The target was a GGDEF domain-containing protein from Oscillospiraceae.

Target sequence: MKSWLHEKAQNAAPDDTAMVLRTDMGGLKAINDTFGHAEGDYGIRTVSNVVQSITSNDEICVRTGGDEFCLIGIGKYADDEPQRRTERFLKTLEAVGRSPDKPYEITASIGWASAPYSENVVSELLKTADERMYENKLMRKKNRI

Starting antibody Fv, with VH and VL each numbered sequentially: VH: QVQLQESGPGLVKPSETLSLTCTVSGFSDDIEAFHWVRQAPGKGLEWLGVILGNGITAYNTPFTSRLTISVDTSKNQFSLKLSSVTAADTAVYYCARYFDSDELHWGQGTLVTVSS VL: EIVLTQSPDFQSVTPKEKVTITCRASQSVSSYLHWYQQKPDQSPKLLIKHASTLVSGIPSRFSGSGSGTDFTLTINSLEAEDAATYYCQQSQSSQETFGQGTKLEIK

Predicted structure:
Amino acid sequence: MKSWLHEKAQNAAPDDTAMVLRTDMGGLKAINDTFGHAEGDYGIRTVSNVVQSITSNDEICVRTGGDEFCLIGIGKYADDEPQRRTERFLKTLEAVGRSPDKPYEITASIGWASAPYSENVVSELLKTADERMYENKLMRKKNRI
Amino acid sequence: QVQLQESGPGLVKPSETLSLTCTVSGFSDDIEAFHWVRQAPGKGLEWLGVILGNGITAYNTPFTSRLTISVDTSKNQFSLKLSSVTAADTAVYYCARYFDSDELHWGQGTLVTVSS
Amino acid sequence: EIVLTQSPDFQSVTPKEKVTITCRASQSVSSYLHWYQQKPDQSPKLLIKHASTLVSGIPSRFSGSGSGTDFTLTINSLEAEDAATYYCQQSQSSQETFGQGTKLEIK
């Protein structure tokens, strides 16, 4: 991550946008505690694969924790690009995360942030995306049955 | 403080159903997994099954035809029913839950004797 | 099903000696192998989790090692209070299993 950010900073155009998406797999402890770590690992790989599927060659996908991932991009993005990426992530995860062969569903919380590129903006966006991911997590818990 | 306590009859007749309840203090808002494990006198530990707070279960394969685990979240309880018991089902029965990563916390256990 | 086979089944040991107990899994459990101590009329007590992590409050004479299929519990300088039955447990699969147990007695 740090070496990628350093390289992109050297090549960034004045009008570039920085974009960050952060994800957190839902219910990993419950899957591990009920079905074992082999099933929990499958869930993590599934979320990782979905994040990678929405990451372009000019962007980076990083695992930031045991069940946490982020996508970072610096370039030319339309104003609604983060929302479109989020929609693709959630739709793809819904399709691959529901399997008749599994007694559980693979879910994730997601948050994003974007701003004009400047020095240190990515660290601010990571923080904002994390806060929005947490808000999404709370909304998902409120709507559970 | 005691977090898990088993209760139920200490004596069950052959061919009848063994029924036990585990009362959990400090029940969390998170979905938790609750386990049953037993130990026949002088023998090793045998995992029976698990239930999530939302009712999803998994059973040890030899017990799938006789074992039912259920949960009542309004009472902070989960229970075990083992049908068609024989003397081989005489054991100390433990309820347990994961407290931290891979750390099982156990109840005190209750002896159930299957005898006519 | 992952079968855990402990060795030995029973050992009579002199205080202050080093004790080694092994657990072999029929297939890989990665590092998700745990060690319990059980004294008569007591619930099992966790000693070591994730193959080698000593649980808080457990004496440093206990240690664990291994990964995959072969695991070892070591008691370095046995104390009289260590007389108990020891079990390994795996949490890699939903069919959680225990080893058959190793009983330690003091000579």
């Amino acid at each position: 991550m740090k070496s990628w950010l350093h390289e992109k900073a050297q090549n960034a155009a004045p009008d570039d946008t920085a974009m960050v998406l952060r994800t957190d797999m839902g219910g990993l402890k419950a899957i591990n505690d009920t079905f074992g770590h082999a099933e929990g690992d499958y869930g993590i790989r599934t979320v990782s694969n979905v994040v990678q599927s929405i990451t372009s060659n000019d962007e980076i996908c990083v695992r930031t924790g045991g069940d946490e991932f982020c996508l970072i991009g610096i370039g030319k993005y339309a104003d609604d690009e983060p929302q479109r990426r989020t929609e693709r992530f959630l739709k793809t995860l819904e399709a691959v995360g529901r399997s008749p062969d599994k007694p559980y569903e693979i879910t994730a919380s997601i948050g994003w942030a974007s701003a004009p590129y400047s020095e240190n903006v990515v660290s601010e966006l990571l923080k904002t995306a994390d806060e929005r991911m947490y808000e999404n997590k709370l909304m998902r818990k409120k709507n559970r049955i | 403080q005691v977090q898990l306590q088993e209760s139920g009859p200490g004596l069950v007749k052959p061919s009848e159903t063994l029924s036990l309840t585990c009362t959990v203090s400090g029940f969390s808002d998170d979905i938790e997994a609750f386990h049953w494990v037993r130990q026949a006198p002088g023998k090793g530990l045998e995992w029976l099954g698990v239930i999530l707070g939302n009712g999803i279960t998994a059973y040890n394969t030899p017990f799938t035809s006789r074992l039912t685990i259920s949960v009542d979240t309004s009472k902070n309880q989960f229970s075990l029913k083992l049908s068609s018991v024989t003397a081989a089902d005489t054991a100390v029965y433990y309820c347990a839950r994961y407290f931290d990563s891979d750390e099982l916390h156990w109840g005190q256990g209750t002896l159930v004797t299957v005898s006519s | 099903e992952i079968v855990l086979t402990q060795s030995p089944d029973f050992q009579s040991v002199t205080p202050k000696e080093k004790v080694t107990i092994t657990c072999r899994a029929s297939q890989s459990v990665s590092s998700y192998l745990h060690w319990y101590q059980q004294k008569p009329d007591q619930s099992p007590k966790l000693l070591i989790k994730h193959a080698s992590t000593l649980v808080s409050g457990i004496p440093s004479r206990f240690s664990g090692s291994g990964s995959g299929t072969d695991f070892t519990l070591t008691i370095n300088s046995l104390e009289a209070e260590d007389a108990a039955t020891y079990y390994c447990q795996q949490s890699q699969s939903s069919q959680e299993t225990f080893g058959q147990g190793t009983k330690l007695e003091i000579k």

Nothing was measured in the laboratory; all structures and effects on binding were computed.

## VL S93G

The starting design served as the initial reference. Its VL Ser93, in CDR-L3, only grazed target Phe35 and Gly36. With S93G, predicted affinity decreased, and serine was retained. The variant could not be placed reliably on the target. Because the flanking VL residues hydrogen-bonded to the target through their backbones, the flexibility of glycine may have loosened a loop that needed a defined shape.

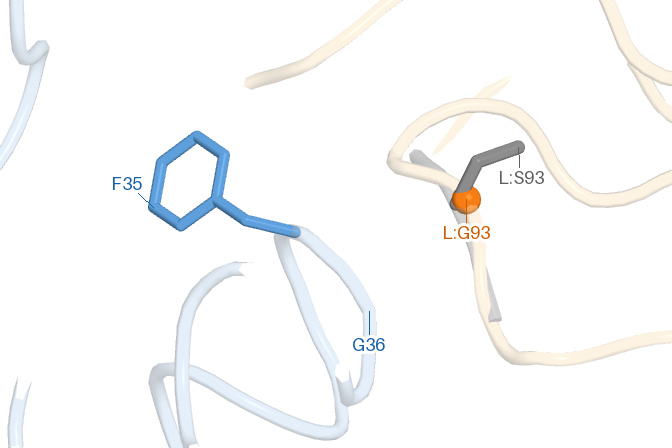
VL S93G beside target Phe35 and Gly36, with the old side chain in gray, the new in orange and target residues in blue. Each close-up shows one of several predicted models, with close polar atoms joined by dashes; the text counts only contacts that most of the models share.

## VL S94N

VL Ser94 rested against target Phe35 and shared a main-chain hydrogen bond with it. The S94N substitution weakened the modelled interaction and was dropped. No dependable structure emerged, but the larger amide may have fitted poorly where the backbones came so close.

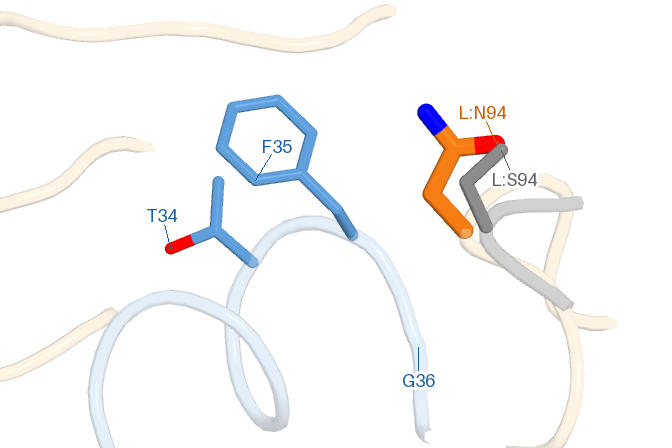
VL S94N with target Thr34, Phe35 and Gly36.

## VH L52Q

In CDR-H2, VH Leu52 made nonpolar contact with target Ala30 and Thr34. The L52Q variant was predicted to bind far more tightly and became the reference. Glutamine still lay against Thr34 and now also hydrogen-bonded to it. Elsewhere, VH Asp30 gained a salt bridge with target Arg144, and VH Ile31 met target Ala30. Threonine offers both a methyl and a hydroxyl group, and glutamine probably suited this mixed surface better than leucine did.

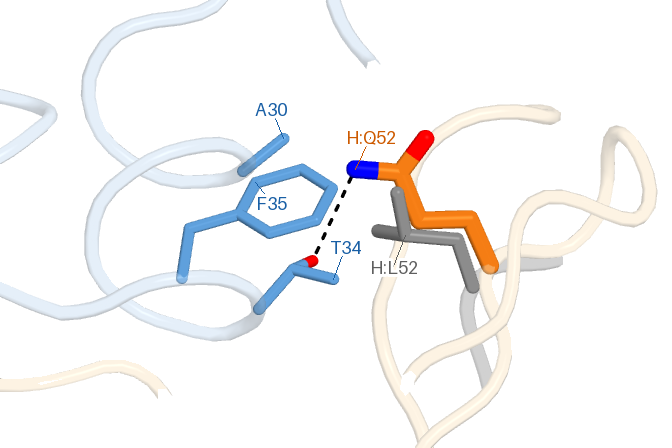
VH L52Q with target Ala30, Thr34 and Phe35.

## VH D30V

D30V removed the CDR-H1 carboxylate that paired with target Arg144. The substitution was expected to reduce affinity, so VH Asp30 stayed. Valine leaned on target Arg144 and Ile145, while VH Asp29 took over the salt bridge. This rearrangement apparently did not repay the loss of the original ion pair.

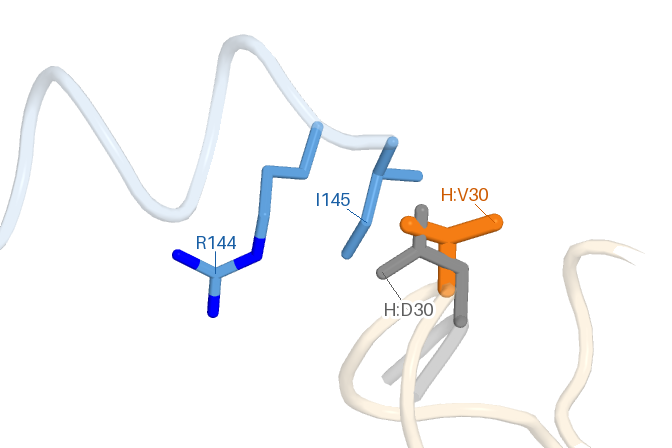
VH D30V near target Arg144 and Ile145.

## VH A33T

A33T enlarged a CDR-H1 residue that sat against target Asp33 and Thr34. The modelled interaction became weaker, and alanine was kept. Threonine touched target Ala30 and Asp33 and hydrogen-bonded to the latter, but VH His35 lost its bond to the Asp33 backbone. The branched side chain may have disturbed a close fit, despite adding a polar contact of its own.

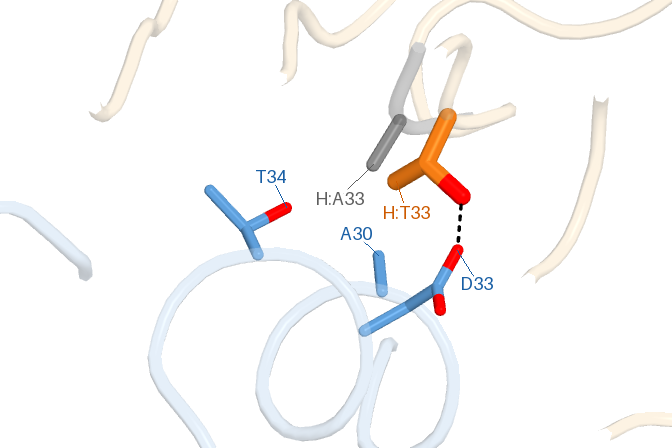
VH A33T with target Ala30, Asp33 and Thr34.

## VH D100E

VH Asp100, in CDR-H3, scarcely reached target Lys29. Lengthening it through D100E left predicted affinity about the same, and the reference stood. Glutamate made equally marginal contact, its extra methylene producing no salt bridge.

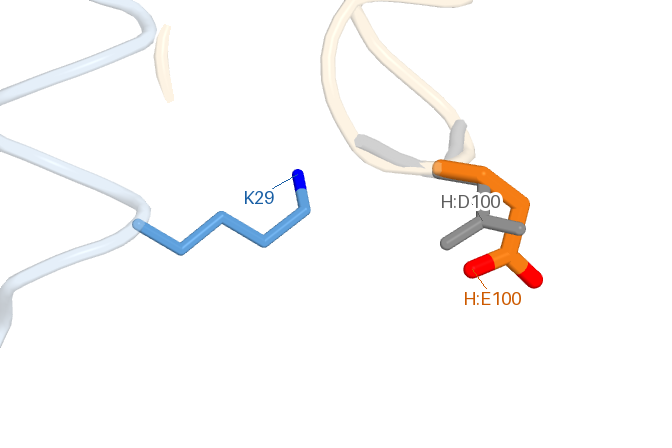
VH D100E near target Lys29.

## VL S93Y

S93Y put an aromatic ring in place of the VL serine that skimmed target Phe35 and Gly36. The variant was predicted to bind about as tightly as the reference and was not adopted. Tyrosine lay against target Ala38, and VH Ser101 gained hydrogen bonds to target Asp33 and His37. However, VH Arg97 approached the like-charged target Lys29, and packing was lost between VH Ile31 and target Arg144 and between VH Asp102 and target His37. These changes may have cancelled out.

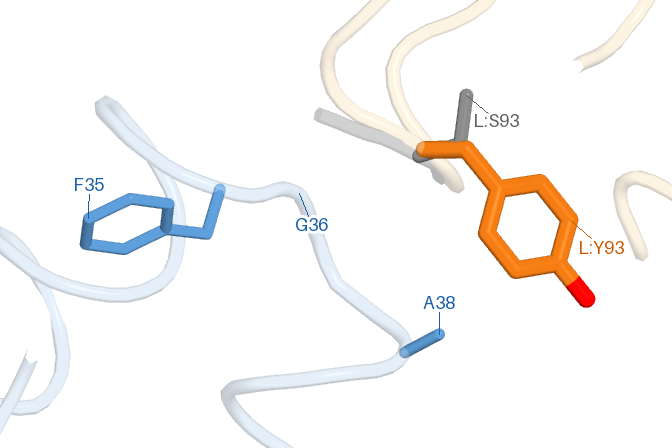
VL S93Y with target Phe35, Gly36 and Ala38.

## VH I31L

VH Ile31 contacted target Ala30 and Arg144. The isomeric substitution I31L made little difference to the modelled interaction and was set aside. Leucine reached the same residues, suggesting that the branching of the side chain mattered little here.

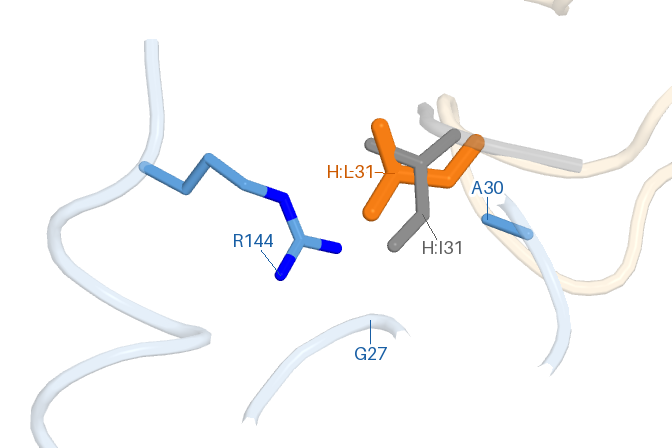
VH I31L with target Gly27, Ala30 and Arg144.

## VH D29Y + VH Q52Y + VL Q92R

This variant replaced VH Asp29, salt-bridged to target Lys141; VH Gln52, hydrogen-bonded to target Thr34; and VL Gln92, whose backbone bonded to those of target His37 and Ala38. Predicted affinity decreased sharply, and none of the substitutions was kept. The complex was too uncertain for new contacts to be assigned. Loss of the ion pair or crowding near Thr34 could have contributed, but the effects could not be separated.

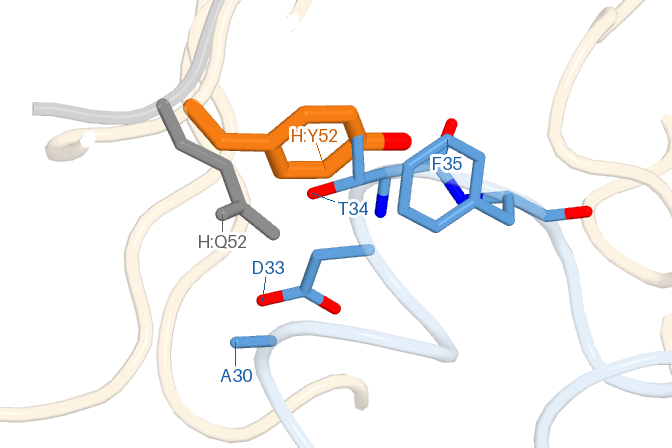
VH Q52Y, with the variant overlaid on the reference pose, near target Ala30, Asp33, Thr34 and Phe35.

## VH H35Q + A58N + F99D

Before these substitutions, VH His35 hydrogen-bonded to the backbone of target Asp33, VH Ala58 had no persistent partner, and VH Phe99 brushed target Lys29. Together they strengthened the modelled interaction, giving a new reference.

VH Gln35 preserved the backbone bond, and VH Asp99 remained at the fringe of Lys29. VH Asn58 hydrogen-bonded to the backbone of target Thr34 and lay against Phe35. Meanwhile, VH Ala33 eased away from target Thr34, and VH Asp102 lost its packing against target His37 and neared the like-charged Asp33. The new asparagine contacts offered a plausible explanation, although no variant isolated that substitution.

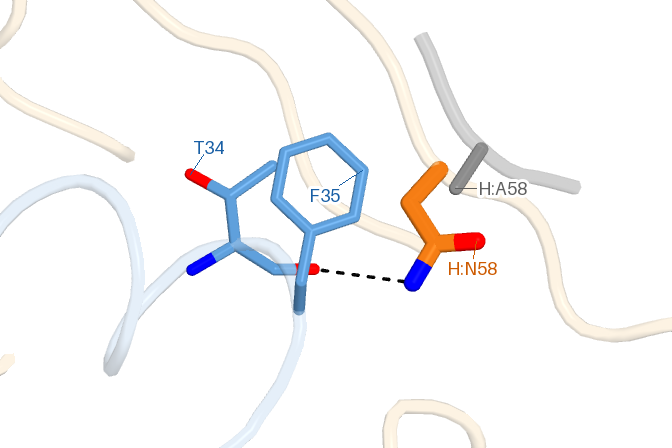
VH A58N with target Thr34 and Phe35.

## VH Q52Y + VH Y98W + VL Q92L

All the residues replaced here made hydrogen bonds: VH Gln52 to target Thr34, the VH Tyr98 backbone to target Lys29, and the VL Gln92 backbone to target His37 and Ala38. Tyr98 also rested on target Asp33. The variant was predicted to bind far more weakly and was discarded. Its binding geometry was unresolved. Both variants containing Q52Y fared badly, consistent with a ring being too bulky there, but each carried other substitutions that could have been responsible.

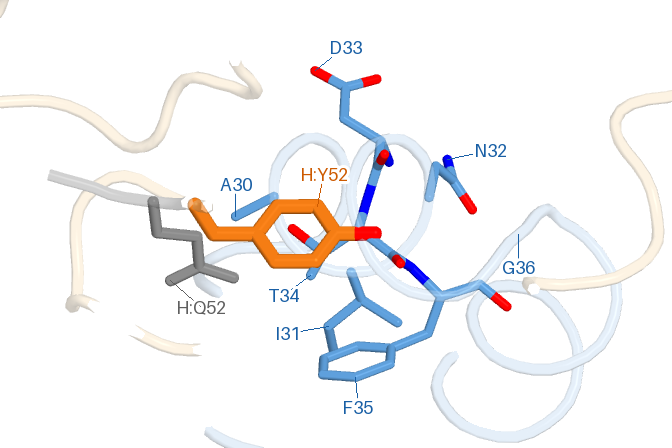
VH Q52Y, with the variant overlaid on the reference pose, beside target Ala30 through Gly36.

## VH I56F

I56F placed a ring where VH Ile56 of CDR-H2 met target Phe35. Predicted affinity decreased, and isoleucine remained. Phenylalanine spread across target Thr34, Phe35 and Pro103, while VH Asn58 lost its contact with Phe35. The larger group may have competed with its neighbor, so that broader contact did not mean a better fit.

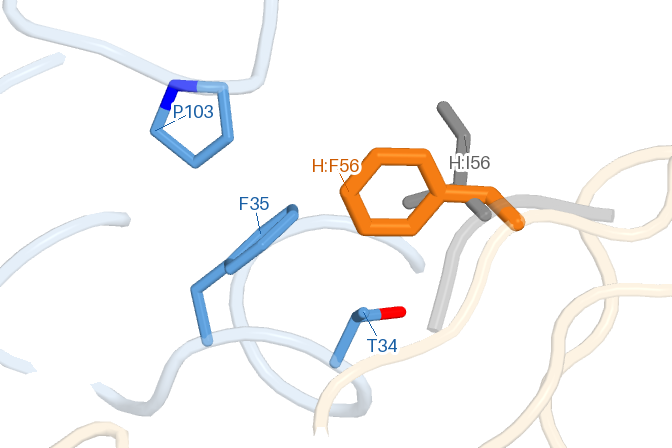
VH I56F with target Thr34, Phe35 and Pro103.

## VH Q35F

Q35F removed the VH amide that hydrogen-bonded to the backbone of target Asp33. It was expected to reduce affinity and was not carried forward. Phenylalanine simply lay against Asp33. Target Lys29 exchanged its bond to the VH Tyr98 backbone for one to that of VH Asp99, and gained a salt bridge with VH Asp102. The cost of covering a charged, polar site with a nonpolar ring probably outweighed that gain.

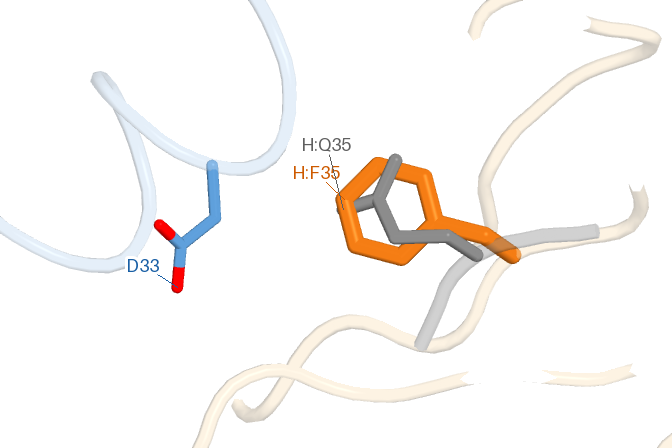
VH Q35F beside target Asp33.

## VH I31E

I31E introduced a charge where VH Ile31 touched target Ala30 and Arg144. The modelled interaction was essentially unchanged, and the reference stood. Glutamate kept those contacts and formed a salt bridge with Arg144, while the VH Asp99 backbone bonded to target Lys29. The ion pair may only have repaid the cost of stripping water from the charges.

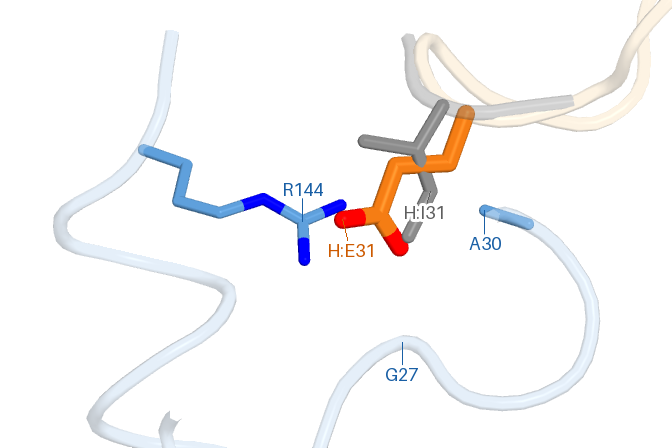
VH I31E with target Gly27, Ala30 and Arg144.

## VH D99Q

VH Asp99 made only glancing contact with target Lys29. Neutralizing it with D99Q had little effect on predicted affinity, and aspartate was retained. Gln99 replaced VH Tyr98 in offering a backbone hydrogen bond to Lys29, while Tyr98 replaced VH Gln35 in bonding to the target Asp33 backbone. VH Asp102 moved away from Asp33 and settled against target His37. The polar network seemed able to exchange partners without needing a charge at VH position 99.

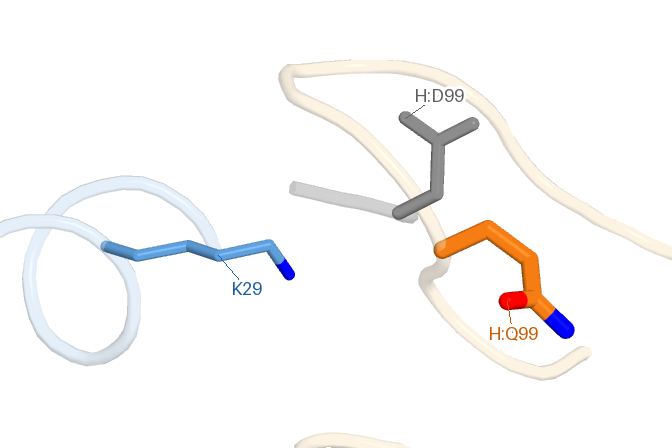
VH D99Q near target Lys29.

## VH A33H + Q35Y + I56H

Rings replaced VH Ala33, lightly touching target Asp33 and Thr34; VH Gln35, bonded to the Asp33 backbone; and VH Ile56, lying against target Phe35. The modelled interaction became much weaker, and the variant was rejected. No trustworthy arrangement of the complex was obtained. Crowding was a reasonable inference, since larger residues had already been unfavorable at each position separately.

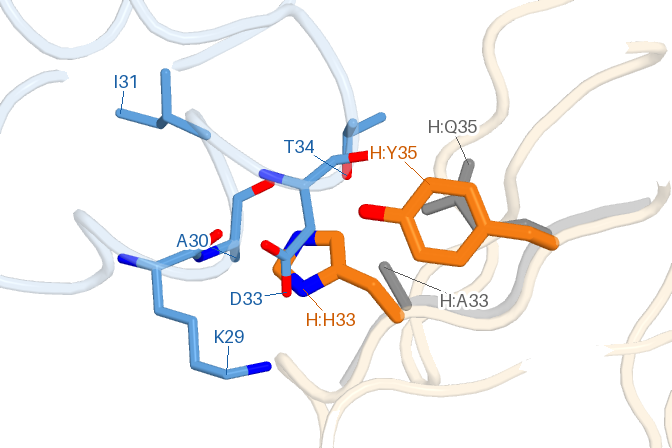
VH A33H + Q35Y, with the variant overlaid on the reference pose, near target Lys29, Ala30, Asp33 and Thr34.

## VL Q95P

VL Gln95, in CDR-L3, had no lasting contact with the target. With Q95P, predicted affinity increased, and the variant became the reference. Proline made no lasting contact either. VH Gln35 lost its bond to the target Asp33 backbone, while target Phe35 lost its packing with VH Ile56 and its main-chain bond with VL Ser94. The contacts therefore did not explain the gain, although proline may have restrained the loop in a favorable shape.

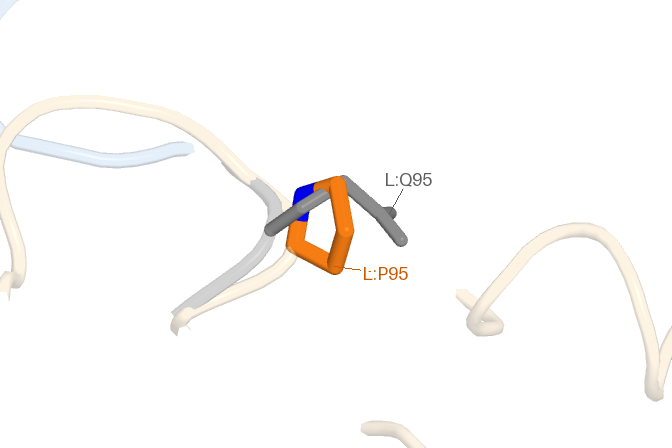
VL Q95P, with no target residue close enough to be drawn.

## What the predictions favored

The best design combined VH H35Q + L52Q + A58N + F99D with VL Q95P. It was predicted to bind far more tightly than the starting design, and its interface was modelled with confidence.

Final sequence: VH: QVQLQESGPGLVKPSETLSLTCTVSGFSDDIEAFQWVRQAPGKGLEWLGVIQGNGITNYNTPFTSRLTISVDTSKNQFSLKLSSVTAADTAVYYCARYDDSDELHWGQGTLVTVSS VL: EIVLTQSPDFQSVTPKEKVTITCRASQSVSSYLHWYQQKPDQSPKLLIKHASTLVSGIPSRFSGSGSGTDFTLTINSLEAEDAATYYCQQSQSSPETFGQGTKLEIK

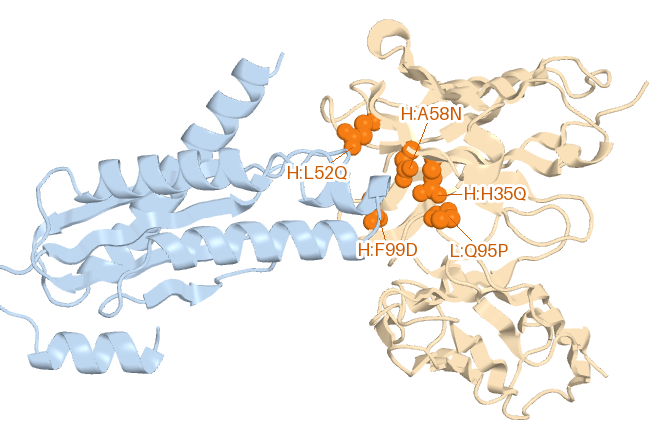
The final complex, with the target in pale blue, the binder in pale orange and side chains that differ from the start as orange spheres.

The predictions favored a binder that met target Lys29 through Ala38 with hydrogen bonds and closely fitted side chains. At target Thr34, this meant an amide at VH position 52, the largest predicted gain from a single substitution, accompanied by nonpolar VH Val50 and by VH Asn58 bonding to the target backbone. VH Tyr98 and VL Tyr32 supplied aromatic surfaces for target Asp33 and His37, respectively. Acidic residues at VH positions 29 and 30 suited the basic patch of target Lys141 and Arg144.

CDR-L3 engaged target His37 and Ala38 largely through the backbone of VL Ser91 and Gln92. The preferred loop had a small serine at VL position 94 and proline at 95, and avoided glycine at 93.

The predictions disfavored enlarging VH Ala33, placing rings at VH positions 35 and 56 larger than the residues they replaced, and removing the charge of VH Asp30. Tyrosine at VH position 52 was suspect, though tested only in combination. VH positions 31, 99 and 100 tolerated the alternatives tried, and an added salt bridge or wider contact did not by itself ensure higher predicted affinity.